How does a protein grip a stretch of beta strands where a few greasy side chains lie among charges of both signs? It has to cover the nonpolar surface while offering the polar groups something in return for the water they lose. That was the problem posed by our target, a lipoprotein SmpA/OmlA domain-containing protein from Nitrospinaceae.

The target had this sequence: MTIKGFNIAGVLFLFFLSGCGTVGQNFDSSQVNSIQSNVTNQTEILDKFGPPYKEGIENGQVMWTYQFDQWNALGPAKSKDMVILFDEKNVVRAYRYTTSEPE

We started from a helical minibinder of 91 residues: SLKANRLAERVDREINKYAEKGIDAFLEFMKEVVREMKEIAKGDVSEDDVDMFIVVFRTLVNRARRLPGFKEELLKDIIEEYAEIMKEANQ

Co-folded model of the target and the binder:
């Protein structure tokens, strides 16, 4: 067997390494419309979307951030962002979801 | 309140447009949003209004940090003005 097969495999390997990049963790954005302020609790958010990319405190309240960026050398980047603010009983007070792409 | 909801809806509609224009245009958009928050806060602000400001502002900051040319010092004055609005709103 010649090294021609090695060259093809090497080229494919390089494309996978250079052609795929992500930041954050992907999450199922199809369930965003099921979130209800003052009703949905933190456990339900975990069940729908998994653990957040970042957890913090804003104005004394727990805030979760979901963030997923995907890029490649040949196409436009994809970004999904969600921010959720919880009250002291871990119920959603407010949230915003934004995406760089149409639904 | 109705005014805070309208501001949040405007941000949802326009955020991608200004992000596509670049960091300088996006920062001016953020300043416009903070100015509107300040105008809303001149009246009585509810806890719901404060919570809405929090998620709207964080959404803008999160997007700005991912734009080409972003540097943390670019947000300094905007964050300071926002912080003053929020300090007064919690009194």
């Amino acid at each position: 067997m010649t090294i021609k097969g090695f060259n093809i495999a090497g080229v494919l390997f390089l494309f996978f390494l250079s052609g795929c990049g992500t930041v954050g963790q992907n999450f199922d954005s199809s369930q965003v419309n099921s979130i209800q302020s003052n009703v949905t609790n933190q456990t339900e958010i975990l069940d729908k979307f998994g653990p957040p990319y970042k957890e913090g405190i804003e104005n004394g309240q727990v805030m979760w951030t979901y963030q997923f960026d995907q890029w490649n050398a040949l196409g436009p980047a994809k970004s999904k962002d969600m921010v959720i603010l919880f009250d002291e009983k871990n119920v959603v007070r407010a949230y915003r979801y934004t995406t760089s792409e149409p639904e | 309140s109705l005014k805070a909801n309208r501001l949040a809806e405007r941000v949802d509609r326009e955020i991608n447009k200004y992000a596509e224009k670049g960091i300088d245009a996006f920062l001016e958009f953020m300043k416009e949003v903070v100015r509107e928050m300040k105008e809303i806060a001149k009246g009585d602000v509810s806890e719901d209004d404060v919570d809405m400001f929090i998620v709207v502002f964080r959404t803008l900051v999160n997007r700005a940090r991912r734009l080409p040319g972003f540097k943390e010092e670019l947000l300094k004055d905007i964050i300071e003005e926002y912080a003053e609005i929020m300090k007064e709103a919690n009194q």

However plausible they sound, the structures and binding effects I describe were all computed, never measured.

In the starting model, the binder's third helix laid Ile54 and Val55 against the strands. From that helix, Asp48 and Asp51 paired with target Arg93, while Arg58, Arg63 and Arg66 met target carboxylates. Binder Asp12 and Asn16 reached in from helix 1, and Asn90 from helix 4. A script chose each substitution and made it in the best binder so far, which I'll call the incumbent.

The first mutant, Asp48Leu, replaced a helix 3 carboxylate that formed a salt bridge with target Arg93. It was predicted to bind far less avidly than the incumbent. The complex could not be modelled with confidence, so the lost charge pair was only a possible explanation.

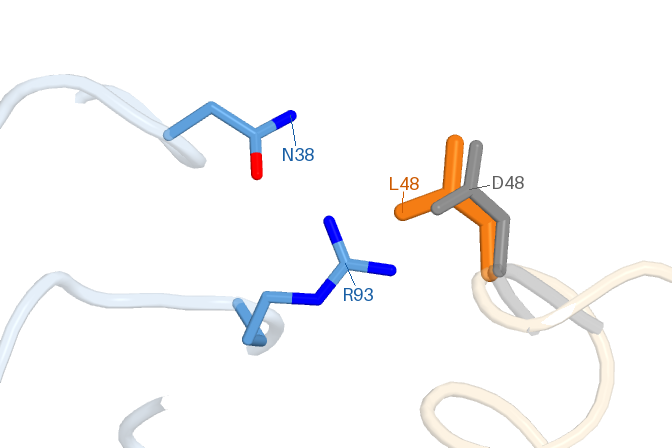
Asp48Leu is overlaid on the earlier pose, with the old side chain gray, the new one orange, and target Asn38 and Arg93 blue. Each close-up shows one of several predicted models, with close polar atoms joined by dashes; the description keeps to bonds found in a majority of the models.

Ala8Trp enlarged a helix 1 residue that just grazed target Arg96. This sharply lowered the predicted affinity. No reliable binding arrangement emerged, perhaps because an indole needed more room than the site offered.

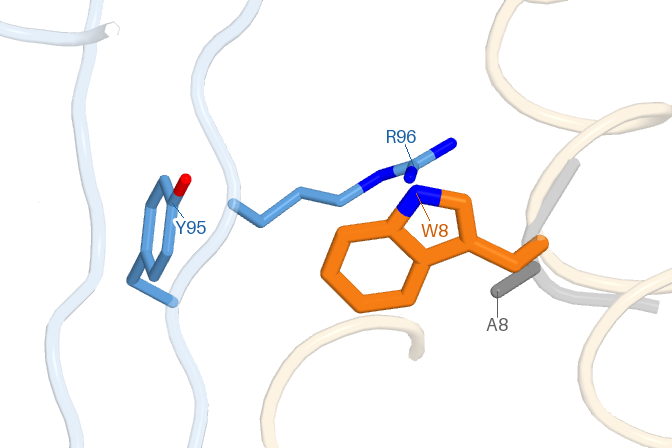
Ala8Trp is shown with target Tyr95 and Arg96.

Asp48Trp went back to the aspartate paired with target Arg93. The modelled interaction was essentially unaffected, and the incumbent stayed. Tryptophan made no lasting contact, so that salt bridge was apparently not indispensable. The contacts did not explain why leucine had fared so much worse.

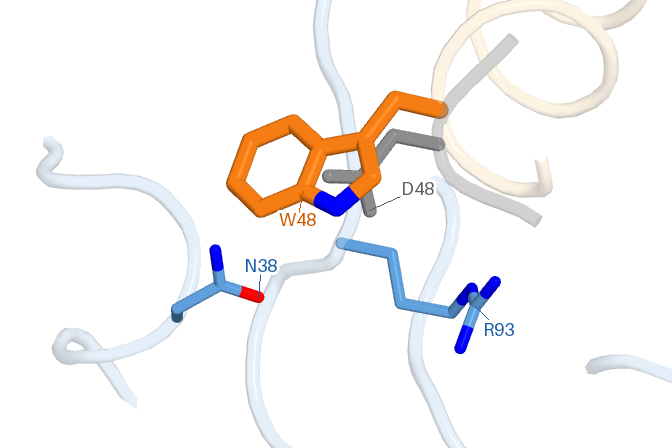
Asp48Trp is shown with target Asn38 and Arg93.

Glu47Lys reversed a charge on helix 3, where the glutamate had only brushed target Arg93. This mutant was expected to bind far more avidly, and it became the incumbent. The lysine hydrogen-bonded to target Gln61, as binder Asp51 now did too, while binder Ala8 and Val56 settled against target Arg96. Together these gains probably outweighed the cost of a positive charge near target Arg93.

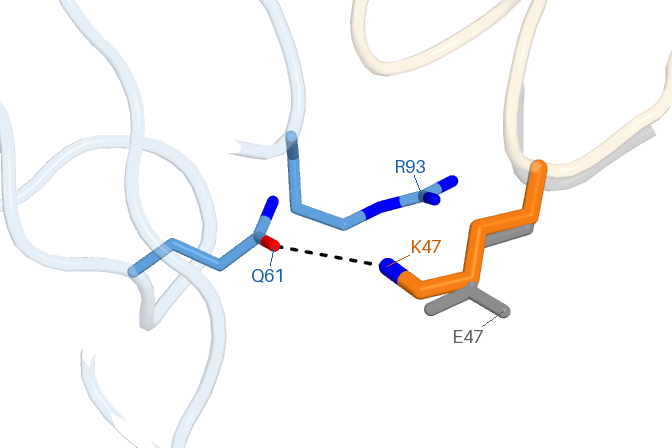
Glu47Lys appears beside target Gln61 and Arg93.

Ile54Lys put a charge where helix 3 rested on target Glu58, Asn59 and Leu85. It lowered the computed affinity. The lysine kept those neighbours and hydrogen-bonded to target Gln61, but binder Lys47 and Asp51 lost their bonds to that glutamine, and binder Ala8 left target Arg96. The newcomer may have displaced a better arrangement.

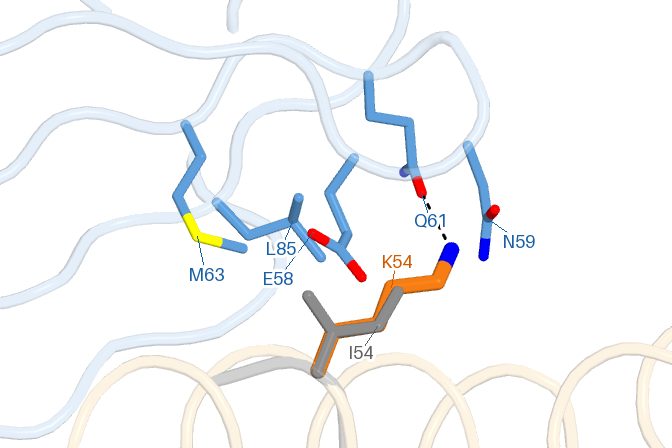
Ile54Lys appears among target Glu58, Asn59, Gln61, Met63 and Leu85.

Asp12Glu added one methylene to the helix 1 acid that paired with target Arg96. The predicted interaction suffered. The salt bridge survived, but binder Val56 lost contact with the same arginine, suggesting that the acid's reach mattered as well as its charge.

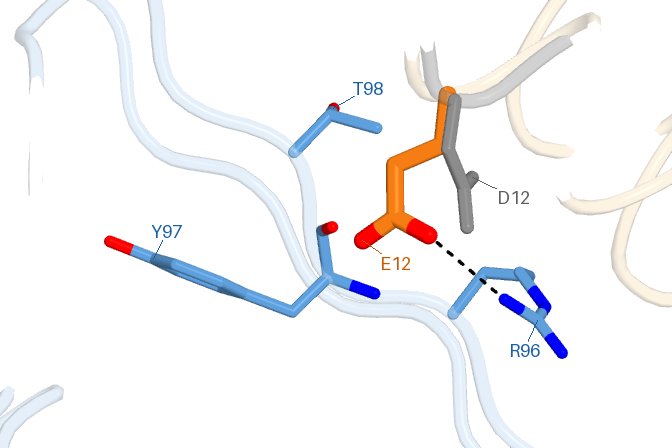
Asp12Glu is shown with target Arg96, Tyr97 and Thr98.

Arg58Lys changed a helix 3 residue that paired with target Glu58 and lay across target Met63 and Val83. The mutant was predicted to bind about as well as the incumbent, and was not kept. Lysine preserved the salt bridge and the methionine contact, so touching the valine seemed dispensable here.

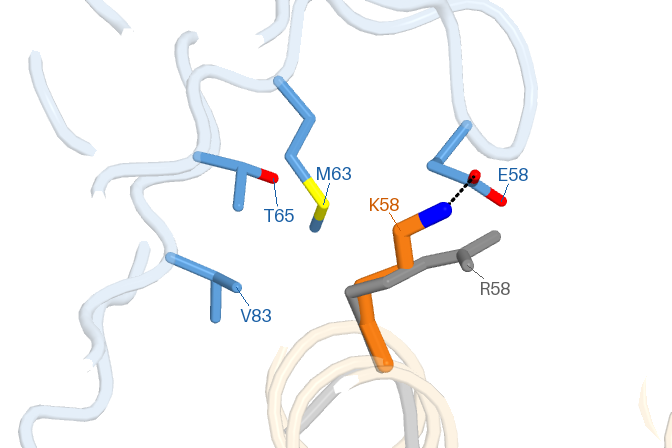
Arg58Lys appears with target Glu58, Met63, Thr65 and Val83.

Asn62Tyr placed an aromatic ring where helix 3 lightly touched target Thr65, Gln67 and Val83. It greatly reduced the computed affinity. Yet tyrosine hydrogen-bonded to the threonine and leaned on both it and the valine, while binder Thr59 and Arg66 gained packing against target Thr98 and Asp69, respectively. Binder Ala8 did lose target Arg96, but the contacts hardly accounted for so large a drop.

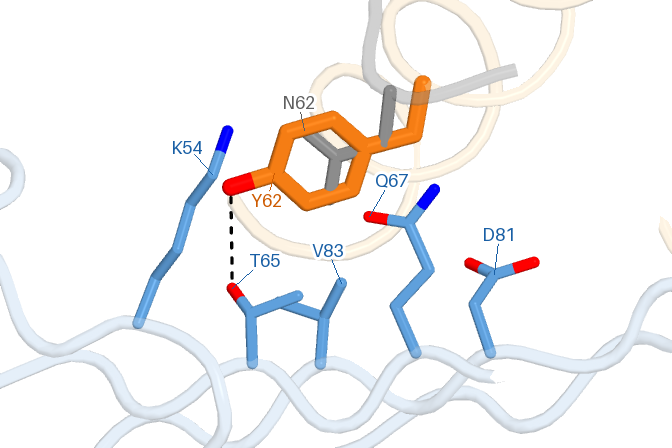
Asn62Tyr appears among target Lys54, Thr65, Gln67, Asp81 and Val83.

Arg6Glu reversed a helix 1 charge that had no persistent contact with the target. The predicted interaction benefited, and this mutant, still carrying Lys47, became the incumbent. The glutamate found no target partner either. An effect on overall charge or on the helix itself was conceivable, but the contacts offered no answer.

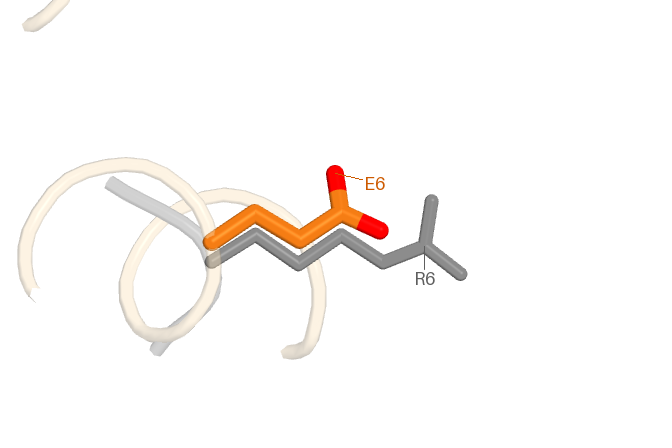
Arg6Glu is shown with no target residue near enough to draw.

Met86Ile introduced a branched side chain at a helix 4 position that did not regularly touch the target. Its expected binding matched the incumbent's closely, and we moved on without it. Isoleucine reached target Asn59, but target Arg93 lost its packing with binder Asp51 and lay close to the like charge of binder Lys47. Those changes may have cancelled out.

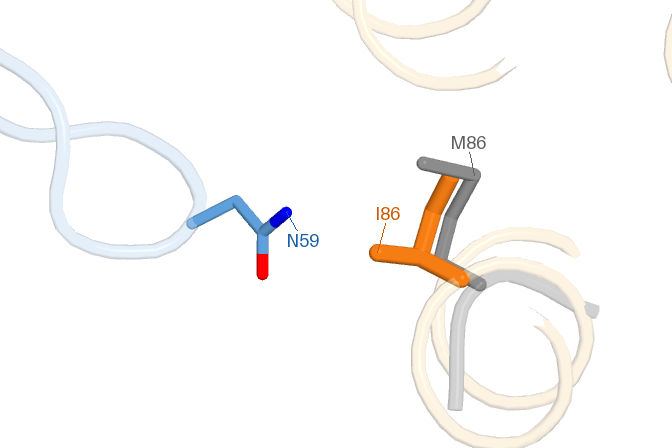
Met86Ile appears beside target Asn59.

Arg35Lys exchanged one base for another on helix 2, away from the interface. It left predicted affinity about where it was, and was not retained. The lysine also stayed clear of the target, which probably explained the indifference, although binder Arg63 picked up a hydrogen bond to target Thr98.

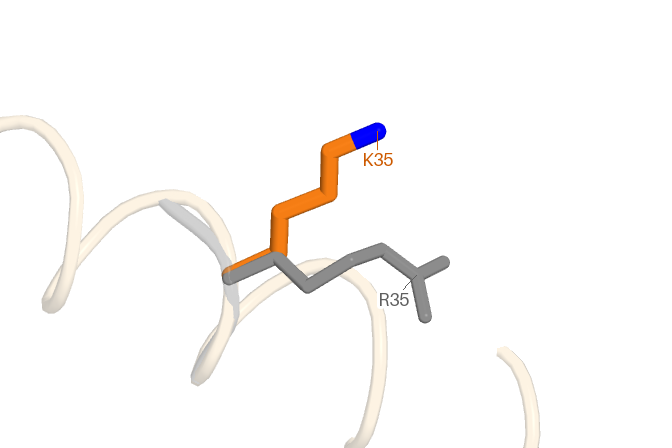
Arg35Lys is shown without target residues, none being close enough.

Asn16Asp altered the helix 1 amide that hydrogen-bonded to the backbone of target Thr99. The modelled interaction suffered badly. That bond disappeared, and the aspartate merely rested against target Ser100. An amide can donate a hydrogen bond whereas a carboxylate cannot, and this was a likely cause.

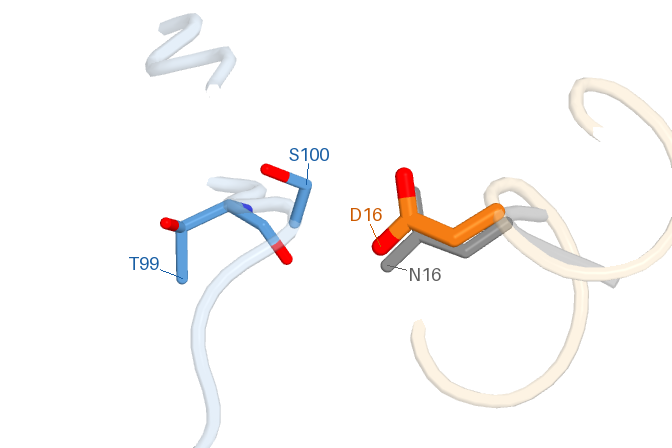
Asn16Asp appears beside target Thr99 and Ser100.

Val56Trp enlarged a helix 3 residue that sat against target Arg96. The mutant was predicted to bind less avidly than the incumbent. Tryptophan still touched the arginine, but binder Arg63 lost its salt bridge to target Asp81, against which binder Arg66 now packed. The extra bulk may have nudged the helix out of position.

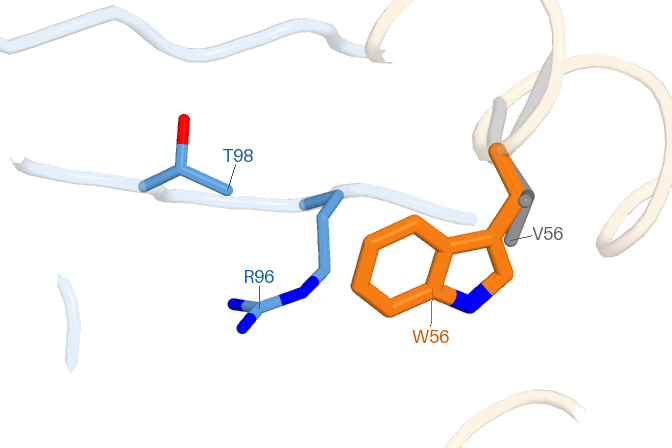
Val56Trp is shown with target Arg96 and Thr98.

Asp51Asn neutralized a helix 3 residue that nestled against target Leu85 and Arg93 and formed a salt bridge with the latter. It cut the computed affinity severely. The binder could no longer be placed reliably, and since the side chain's size had scarcely changed, the missing charge was the natural suspect.

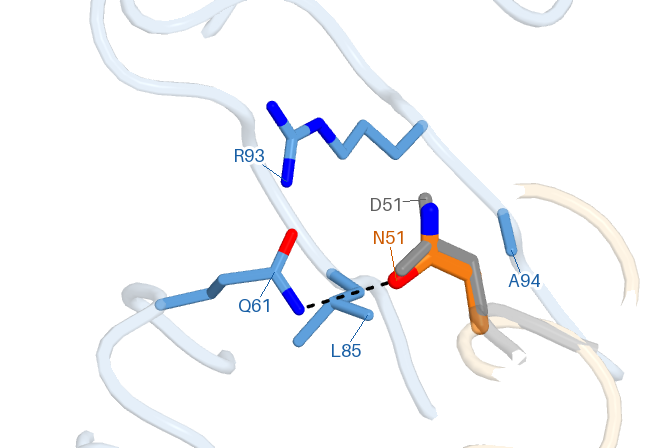
Asp51Asn appears with target Gln61, Leu85, Arg93 and Ala94.

Val55Ile added a single carbon where helix 3 met target Val83, Ala94, Tyr95 and Arg96. The predicted interaction suffered greatly. Isoleucine kept those contacts and also reached target Ile84 and Leu85. However, binder Asp51 and Val56 lost their packing against target Arg93 and Arg96, respectively, and binder Arg63 lost its salt bridge. An overfilled centre seemed to have propped the surrounding surfaces apart.

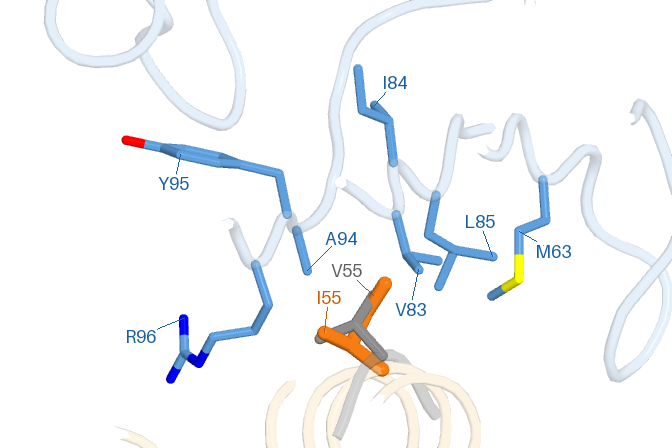
Val55Ile appears among target Val83, Ile84, Leu85, Ala94, Tyr95 and Arg96.

Ile54Gln brought a neutral amide to the position touching target Glu58, Asn59 and Leu85. It was expected to bind about as avidly as the incumbent, which remained in place. Glutamine held on to the leucine and traded the other contacts for a hydrogen bond to target Gln61. Unlike lysine, it disrupted nothing elsewhere, which may be why it was tolerated.

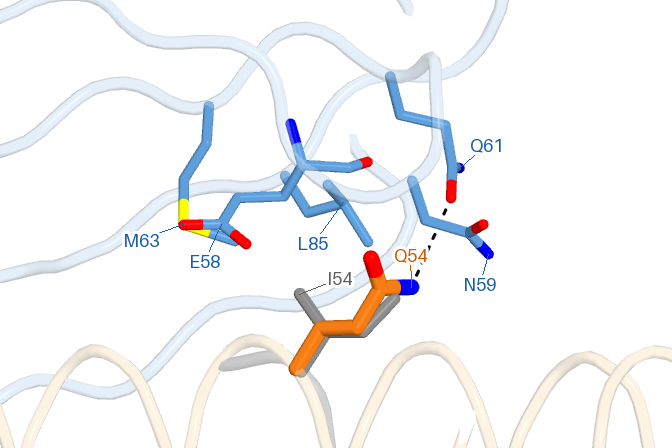
Ile54Gln appears among target Glu58, Asn59, Gln61, Met63 and Leu85.

Asp48Asn removed the charge from the other aspartate paired with target Arg93. It lowered the predicted affinity. A hydrogen bond replaced the salt bridge, plausibly a weaker link. Still, tryptophan had given up that bridge without apparent cost in the starting design, so charge alone could not explain this position.

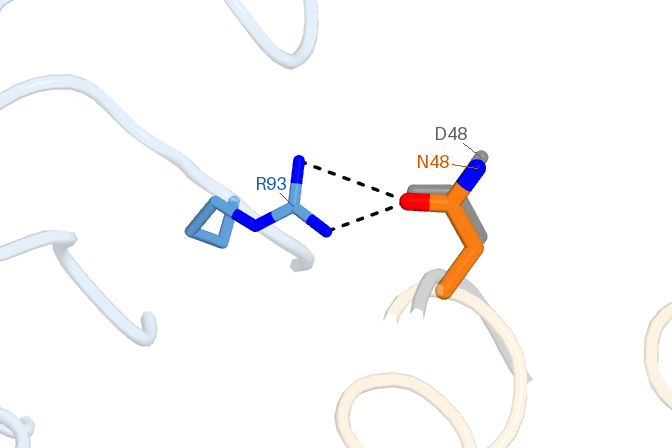
Asp48Asn is shown beside target Arg93.

Asp12Tyr put a phenol in place of the helix 1 carboxylate that engaged target Arg96. The computed interaction suffered heavily. There was no dependable model of the complex, but together with the glutamate result, this suggested a preference for a short acid.

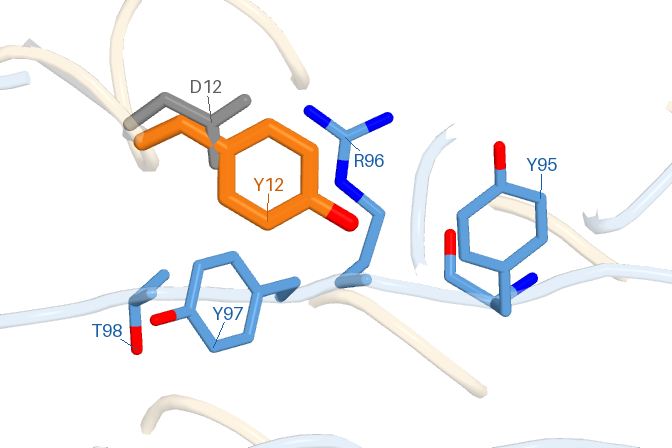
Asp12Tyr is overlaid on the earlier pose, with target Tyr95, Arg96, Tyr97 and Thr98.

Arg63His shortened the helix 3 side chain that formed a salt bridge with target Asp81. This mutant was predicted to bind less avidly. Histidine hydrogen-bonded to target Thr98 instead, and being shorter and mostly neutral, it probably made a poor substitute for the charged arginine.

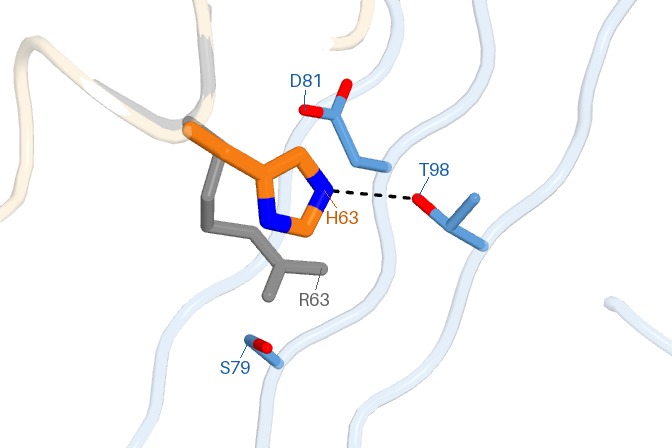
Arg63His appears with target Ser79, Asp81 and Thr98.

The best design was therefore Arg6Glu/Glu47Lys, predicted to bind far better than the starting binder, with a confidently modelled interface.

Here was its sequence: SLKANELAERVDREINKYAEKGIDAFLEFMKEVVREMKEIAKGDVSKDDVDMFIVVFRTLVNRARRLPGFKEELLKDIIEEYAEIMKEANQ

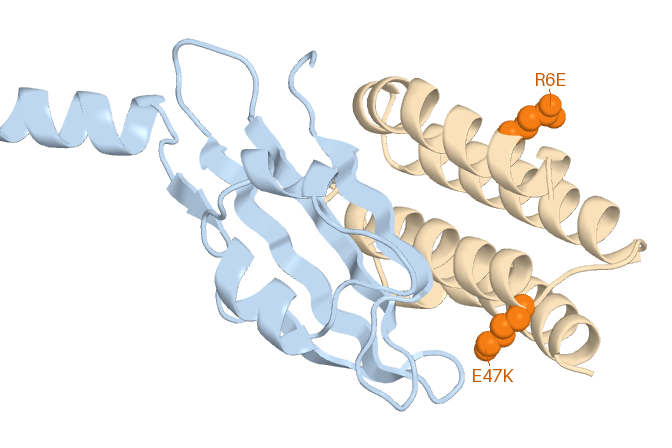
The final complex shows the target in pale blue and the binder in pale orange, with the Arg6Glu/Glu47Lys side chains as orange spheres.

So what did this target want? At the centre, the predictions favored a compact valine at binder position 55, with a modest side chain beside it at 56 and a small one at 8. Around that core they favored short acids at 12 and 51, facing target Arg96 and Arg93, an amide at 16 for the backbone of target Thr99, and arginine at 63 for target Asp81. Lysine at 47, reaching target Gln61, brought the largest predicted gain, and glutamate at 6 helped without any steady contact. There was some latitude: binder position 58 accepted either arginine or lysine, and 54 either isoleucine or glutamine, while aspartate remained a sensible choice at 48 despite mixed evidence.

The predictions argued against extra bulk at binder positions 8, 55, 56 and 62, against lysine at 54, and against even conservative changes at 12, 16 and 51. On this surface, they favored a new contact only when the existing packing and charge pairs survived it.